# Side-chain replacements in a minibinder against a Chitinophaga DUF302 protein

The target was a DUF302 domain-containing protein from Chitinophaga.

Target sequence: MKTDKINTVIDQPFEQVLTAARKAIVNNGFLLLHEINPQAILASHQIVIGPIRQLLFFHPAYMQQLLQADPNAVIEVPLKLVLREVDDHSTAVTYSDPVLQLQDYSGLETLGSELSQRVTALLKELL

Starting minibinder sequence: SEEEEAFKAYLDDQLDEFFANVFRFFGGGEPEDFPEEREIAERLHPEFFDAFLEAFRNGEEFEDIIMSGFANIFSNPAFRALVARLERRNQ

Folding the sequences together gives this model.
């Protein structure tokens, strides 16, 4: 079994990592599309959990390349970064490696590599 | 239903913010700075809204609604044309 999920822990508080992640996404050429806040959603139903945030991002130029090569790959996008508070001074970051996400599609090897490089660069900004 | 009305309010707000971010990211300004492109976005908004709402009504999982909805927006030729227009005006 090959896993495309990468997990890392950053020794910084959740809100600091969240703020840095928003900037890093844009700095690396992605449009931040949407944030899903499971903590807020569950709180409205009286369920208390720790901070967690899902950041959805992509870019129309990458979508154009994807559609030209293999439209079946649309299910793999947009890209997602998940931030979860581990404790009051550390944050877990989880994402899927675009190389592995796209490796089984026709003609997307180069795009997968480029996306992986950009995601790696944005994660280095969070360190 | 109460759930559906809550989702509609959430969705309308999120699509407004999404389009504002599209103008800022690609155009370098606010929607008010680009009246022709704003009119295009206003025509696309209900189309995207209805697609998200249909997925919600079909009982799709919330995360799947959001993920597939934005993928569909990026696949839309009129949306891609809007982006191209904004990029040209930002040059």
């Amino acid at each position: 079994m090959k896993t495309d999920k990468i997990n890392t822990v950053i020794d910084q508080p959740f809100e600091q990592v969240l703020t840095a992640a928003r900037k890093a996404i844009v700095n690396n050429g992605f449009l931040l599309l949407h944030e899903i806040n499971p903590q807020a959603i569950l709180a409205s139903h009286q369920i208390v959990i720790g901070p967690i945030r899902q950041l959805l991002f992509f870019h129309p130029a990458y979508m154009q390349q994807l559609l030209q090569a293999d439209p079946n790959a649309v299910i793999e996008v947009p890209l997602k970064l998940v931030l979860r508070e581990v404790d009051d001074h550390s944050t877990a970051v989880t994402y899927s490696d675009p190389v592995l996400q796209l490796q089984d599609y026709s003609g997307l090897e180069t795009l997968g590599s480029e996306l992986s490089q950009r995601v790696t660069a944005l994660l280095k900004e969070l360190l | 239903s109460e759930e559906e009305e809550a989702f509609k309010a959430y969705l309308d707000d999120q699509l407004d913010e999404f389009f504002a971010n599209v103008f800022r990211f690609f155009g370098g300004g606010e929607p008010e700075d680009f009246p022709e492109e704003r009119e295009i976005a206003e025509r696309l908004h209900p189309e995207f809204f209805d697609a998200f709402l249909e997925a919600f009504r079909n009982g799709e999982e919330f995360e799947d609604i959001i993920m597939s909805g934005f993928a569909n927006i990026f696949s839309n030729p009129a949306f891609r044309a809007l982006v191209a227009r904004l990029e040209r005006r930002n040059q």

All structures and binding outcomes described here were computed, not measured.

Round 1. The replacement p.Phe79Ala removed an aromatic ring from binder helix 4, where it had only grazed target Pro60. The model suggested that this left affinity for the target lower than before. The variant could not be placed reliably on the target. So light a contact hardly explained the loss, and the ring may instead have supported the binder's own fold.

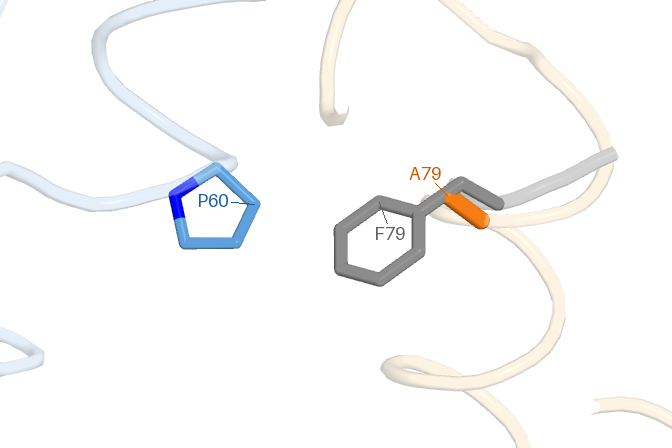
Close-up of p.Phe79Ala near target Pro60, with the old side chain in gray, the new one in orange and the target in blue. Each close-up shows one of several predicted models, with close polar atoms joined by dashes; a bond that most other predictions lack is treated as absent in the text.

Round 2. In binder helix 1, p.Tyr10Leu exchanged a tyrosine that both lay against target His34 and hydrogen-bonded to it. The binder with this replacement was predicted to underperform the running best, still the starting design. No dependable bound structure emerged. Leucine has neither a hydroxyl nor a flat ring, so it probably made a poorer partner for the histidine.

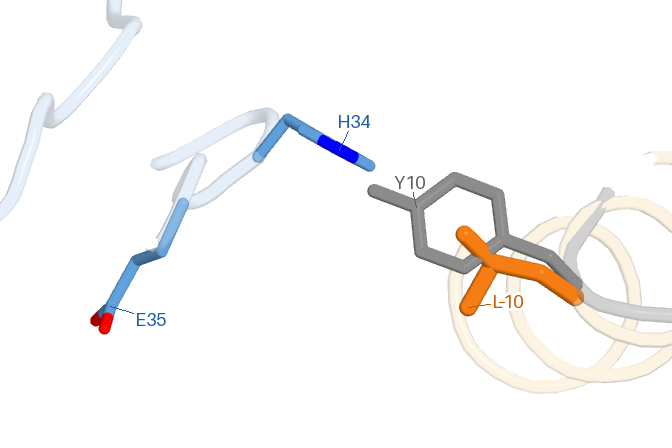
The p.Tyr10Leu variant laid onto the earlier design's pose, with target His34 and Glu35.

Round 3. The replacement p.Ile66Tyr put a large ring in binder helix 3, where isoleucine had rested on target His34 and Ile36. Predicted binding strength for the variant was lower than for the running best. Its position on the target was uncertain, but tyrosine may have been too bulky to sit against this strand.

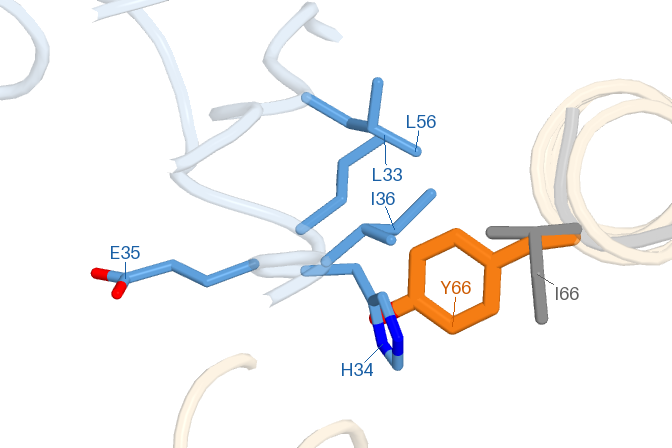
The p.Ile66Tyr variant superimposed on the earlier pose, near target Leu33, His34, Glu35, Ile36 and Leu56.

Round 4. At the next binder position, p.Met67Leu changed a methionine that touched target Leu56 and Pro78. The variant was predicted to bind the target worse. The model gave no trustworthy arrangement of the complex. Both residues are hydrophobic, which suggested a problem of shape, perhaps leucine's branching partway along the side chain.

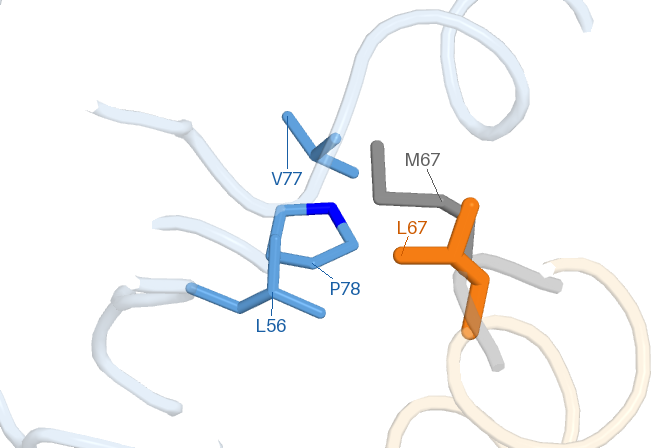
Close-up of p.Met67Leu with target Leu56, Val77 and Pro78.

Round 5. The replacement p.Ile66Val trimmed a methyl group from the binder residue lying against target His34 and Ile36. The modelled interaction lost strength against the running best, so the starting design remained in place. New contacts could not be assigned with confidence. In this sequence, the interface may have depended on isoleucine's extra reach.

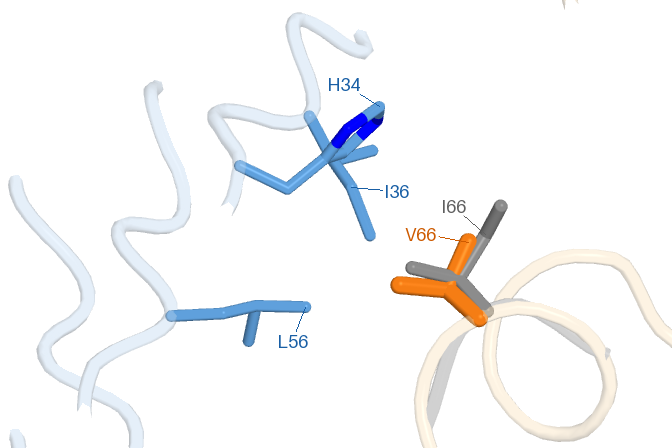
The p.Ile66Val variant laid onto the earlier pose, with target His34, Ile36 and Leu56.

Round 6. The pair p.Met67Val/p.Ser75Met altered binder helix 3, where Met67 had contacted target Leu56 and Pro78, and Ser75 had scarcely reached target Met63 and Leu67. Its predicted effect was to strengthen binding greatly, and both replacements entered the running best. Binder Val67 now met target Val74, and binder Met75 met target Leu67. Elsewhere on the binder, Asn21 hydrogen-bonded to the backbone of target Leu32, Val22 reached target Leu31, and Ile66 traded target Ile36 for Pro78. Methionine plausibly covered a hydrophobic surface beyond serine's reach while the smaller valine let the helix settle, but their contributions could not be separated.

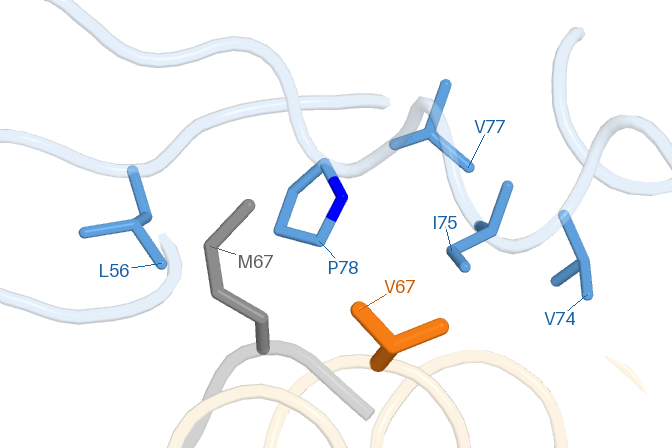
Close-up of p.Met67Val with target Leu56, Val74, Ile75, Val77 and Pro78.

Round 7. In p.Phe70Met/p.Arg80Ser, the binder exchanged a helix 3 ring that lay on target Leu33 and His34, and a helix 4 arginine that hydrogen-bonded to target Gln64. The model suggested that the pair left affinity far lower than before. No reliable binding geometry was found. Losing the ring's broad face, the hydrogen bond or both could have been responsible.

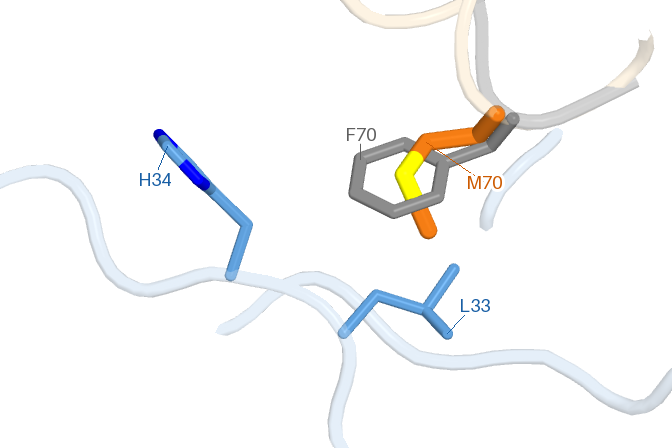
The p.Phe70Met replacement, with the variant laid onto the earlier pose beside target Leu33 and His34.

Round 8. The replacement p.Phe74Tyr added a hydroxyl to a ring in binder helix 3 that was surrounded by target Leu31, Leu33, Phe58, His59, Pro60 and Met63. This binder was predicted to underperform the running best by a wide margin. It adopted a different pose, with its Tyr74 against target Gln39 and Ala43. Burying a hydroxyl without a hydrogen-bond partner is costly, and the original, largely nonpolar pocket probably could not accommodate it.

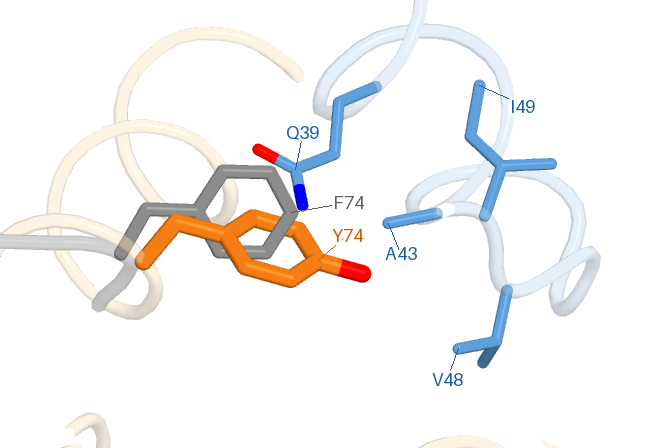
Close-up of p.Phe74Tyr with the old binder laid onto the new pose, near target Gln39, Ala43, Val48 and Ile49.

Round 9. In binder helix 1, p.Gln14Thr shortened a residue that touched target His34 and formed a hydrogen bond with it. Computed binding strength was lower than for the running best. Threonine kept the contact but not the hydrogen bond. Binder Met75 gained target Met63, while binder Ile66, Val67 and Ala71 lost their packing against target Pro78, Val74 and Met63, respectively. A short, beta-branched residue suits helices poorly and may have shifted how the binder sat.

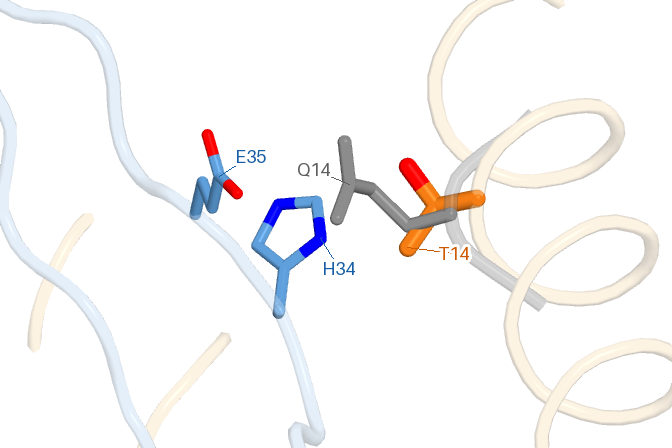
Close-up of p.Gln14Thr with target His34 and Glu35.

Round 10. The replacement p.Gln14Met exchanged the same binder glutamine, the hydrogen-bond partner of target His34, for a nonpolar residue of similar length. The variant was predicted to bind the target far better and became the running best. Binder Met14 lay against target His34 without a hydrogen bond, and binder Phe62 picked up target Ile41. The hydrogen bond from binder Asn21 disappeared, as did the contacts of binder Ile66 and Val67 with target Pro78 and Val74. Since threonine had also lost the bond to the histidine, length and nonpolar packing probably mattered more here than polarity.

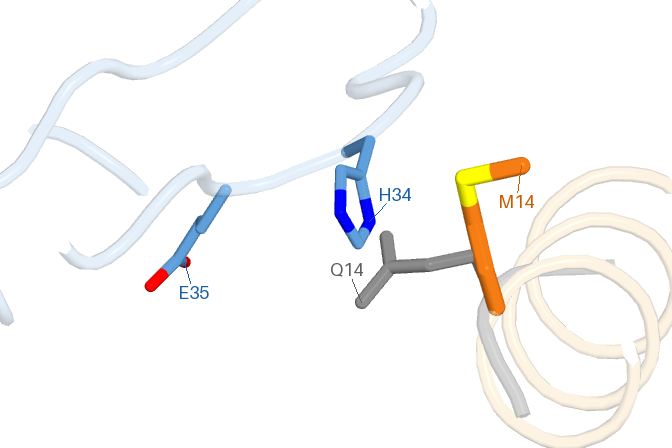
Close-up of p.Gln14Met with target His34 and Glu35.

Round 11. In binder helix 3, p.Ala71Trp enlarged a residue that only brushed target Met63, Val74 and Val77. The modelled interaction lost a great deal of strength against the running best. Tryptophan pressed against those same residues and binder Asn21 regained its bond to target Leu32, but binder Phe62 left target Ile41. The contacts alone did not explain so large a loss. The indole may have wedged into a space that suited only a small side chain.

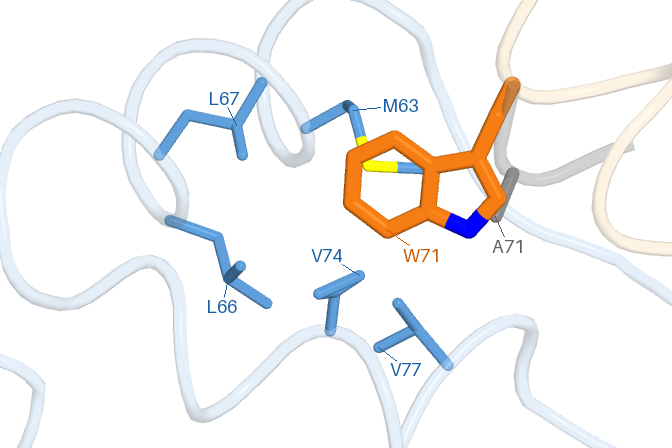
Close-up of p.Ala71Trp with target Met63, Leu66, Leu67, Val74 and Val77.

Round 12. The replacement p.Phe26Leu changed a ring in binder helix 1 that rested on target His59 and Pro60. Its computed effect was to weaken binding. Leucine only skimmed target His59, and binder Phe74 lost target Leu31, although binder Val83 gained target Pro60. Aromatic faces pack well against histidine and proline rings, a fit that leucine probably could not reproduce.

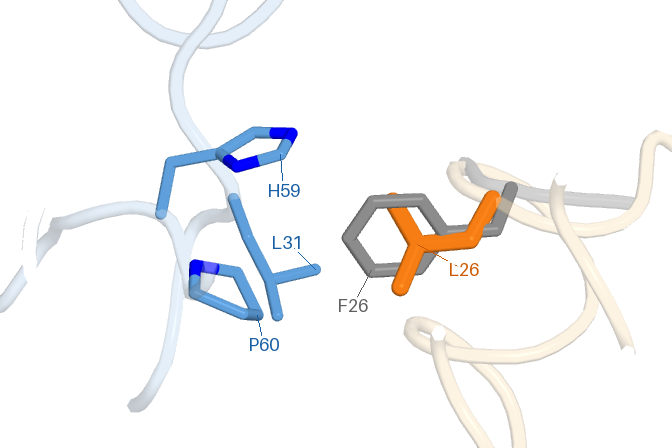
Close-up of p.Phe26Leu with target Leu31, His59 and Pro60.

Round 13. With p.Phe74Leu, a smaller aliphatic residue replaced the binder ring set among target Leu31, Leu33, Phe58, His59, Pro60 and Met63. The model suggested that this left affinity higher than before, and it was carried forward. Binder Leu74 retained target Leu33, Phe58, Pro60 and Met63. Binder Phe26 took up contact with target Leu31, while binder Phe62 lost target Ile36. Together with the tyrosine result, this suggested a nonpolar pocket in which less bulk let neighboring residues fit more comfortably.

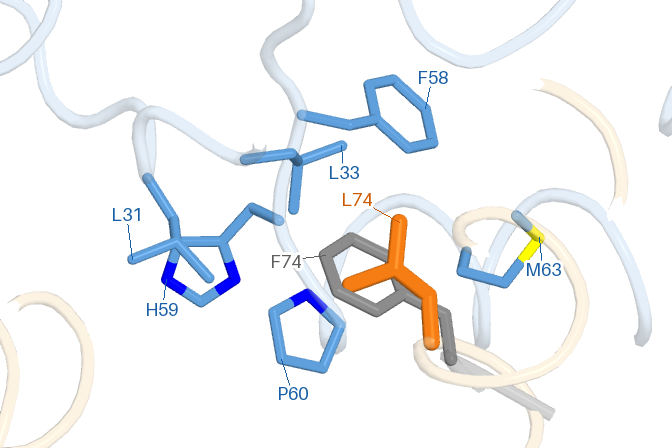
Close-up of p.Phe74Leu with target Leu31, Leu33, Phe58, His59, Pro60 and Met63.

Round 14. The pair p.Tyr10Thr/p.Ile66Trp shrank the binder residue hydrogen-bonded to target His34 and enlarged one that was again touching target Ile36. This binder was predicted to fall far short of the running best. Its Thr10 made no lasting target contact, while its Trp66 covered target His34 and Ile36. Binder Met14, Val22 and Phe25 lost target His34, Leu31 and His59, respectively. Helix 1 had apparently loosened, which either replacement could have caused.

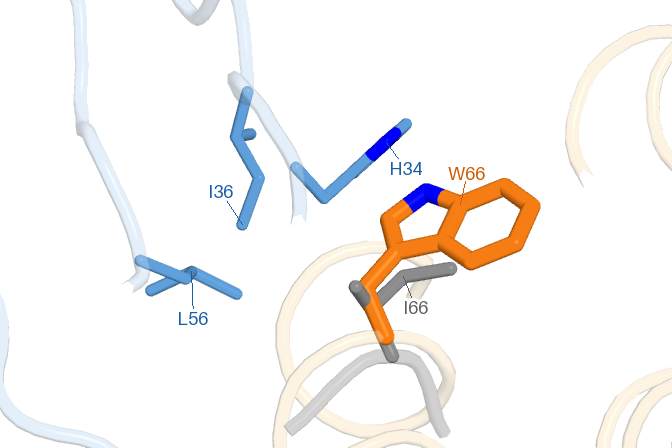
Close-up of p.Ile66Trp with target His34, Ile36 and Leu56.

Round 15. The replacement p.Ile66Val was now made in the current running best, whose isoleucine contacted target Ile36. Predicted binding strength was about level with the running best, which kept isoleucine. Valine preserved the same contact. In round 5 the isoleucine had also touched target His34, which may explain why the same trimming had been costly there: a replacement's effect can depend on its surroundings.

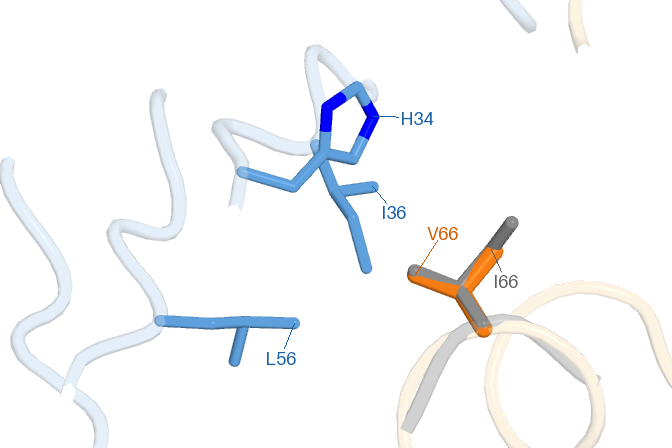
Close-up of p.Ile66Val with target His34, Ile36 and Leu56.

Round 16. The pair p.Met14Asn/p.Phe62Leu changed binder residues that lay against target His34 and Ile41, respectively. The variant was predicted to bind the target worse. Both new residues kept those partners, while binder Ile66 gained target His34 and binder Val67 lost target Leu56. The smaller side chains probably buried less nonpolar surface, although neither could be blamed alone.

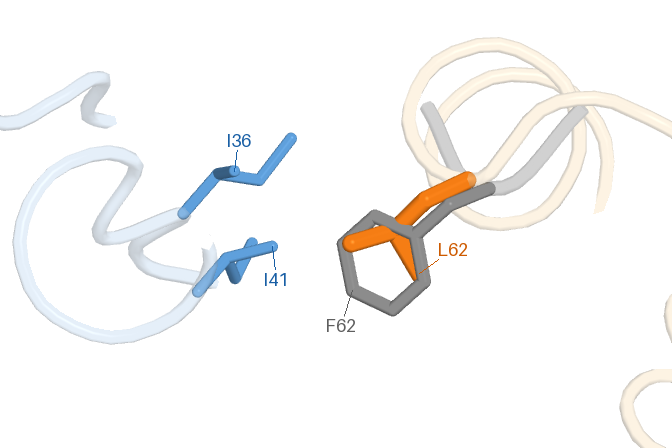
Close-up of p.Phe62Leu with target Ile36 and Ile41.

Round 17. In binder helix 1, p.Phe18Met substituted a flexible chain for a ring seated on target Leu31 and Leu33. The computed interaction lost strength against the running best. Methionine only grazed target Leu33, and binder Phe25 lost target Phe30, Leu31 and His59. Binder Leu74 and Phe79 gained contacts with target His59 and Leu31, respectively, and binder Glu87 hydrogen-bonded to target His59. These evidently did not compensate for a ring that may have steadied helix 1 on the strand.

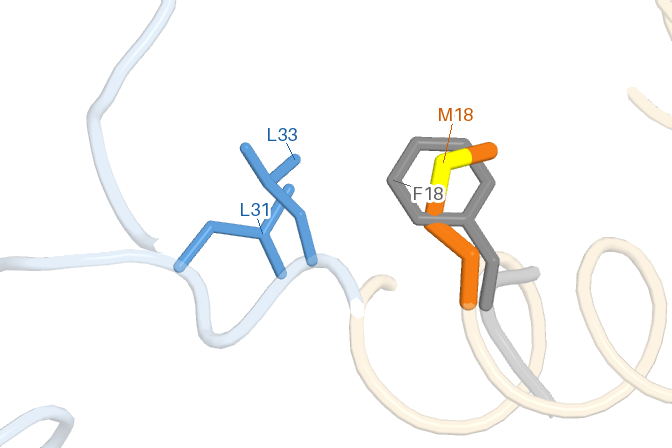
Close-up of p.Phe18Met with target Leu31 and Leu33.

Round 18. The pair p.Phe25Ala/p.Met75Tyr changed a binder ring spanning target Val26, Gly29, Phe30, Leu31 and His59, and a binder methionine touching target Met63, Leu67 and Val74. Its predicted effect was to weaken binding. Alanine hardly reached target Leu31, tyrosine retained only target Leu67, and binder Phe26 lost target Pro60. Reduced hydrophobic coverage at either site could have accounted for the result.

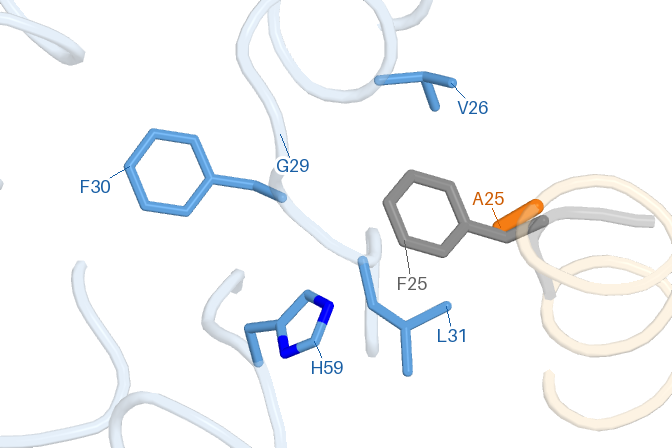
Close-up of p.Phe25Ala with target Val26, Gly29, Phe30, Leu31 and His59.

The best design overall was that of round 13, carrying p.Gln14Met/p.Met67Val/p.Phe74Leu/p.Ser75Met. It was predicted to bind far better than the start, with a confidently modelled interface.

Final sequence: SEEEEAFKAYLDDMLDEFFANVFRFFGGGEPEDFPEEREIAERLHPEFFDAFLEAFRNGEEFEDIIVSGFANILMNPAFRALVARLERRNQ

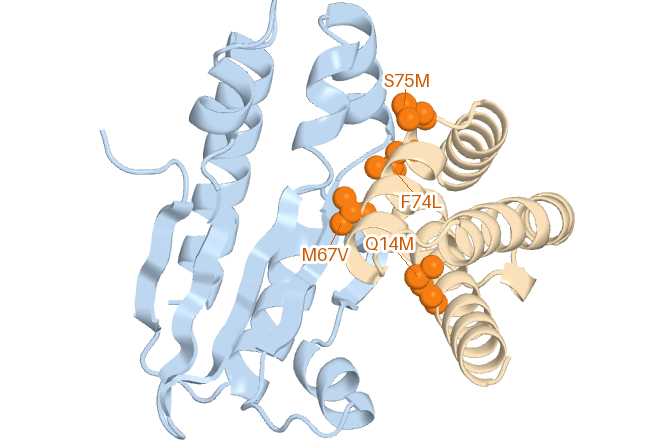
The whole final complex, with the target in pale blue, the binder in pale orange and side chains that differ from the start as orange spheres.

The predictions favored a mostly hydrophobic binding face built from helices 1 and 3. On helix 1, they favored aromatic residues: Tyr10 hydrogen-bonding to target His34, Phe18 over target Leu31 and Leu33, and Phe26 against target His59 and Pro60. Binder Phe25 and Phe70 also covered this region, although each was changed only as part of a pair. Binder position 14 did best with a long, nonpolar methionine beside target His34.

On helix 3, the preferred residues were largely aliphatic: leucine at 74 in the pocket around target Phe58, isoleucine at 66 (or valine in the final background), a small alanine at 71, and valine at 67 combined with methionine at 75. Binder Phe62 against target Ile41, binder Val22 against target Leu31, binder Arg80 against target Pro60, and a salt bridge from binder Glu63 to target Lys80 completed the interface. The predictions argued against a hydroxyl-bearing ring at binder position 74, bulky rings at 66 or 71, short polar residues at 14, leucine at 67, and removal of Phe79 or the helix 1 aromatics that faced the target.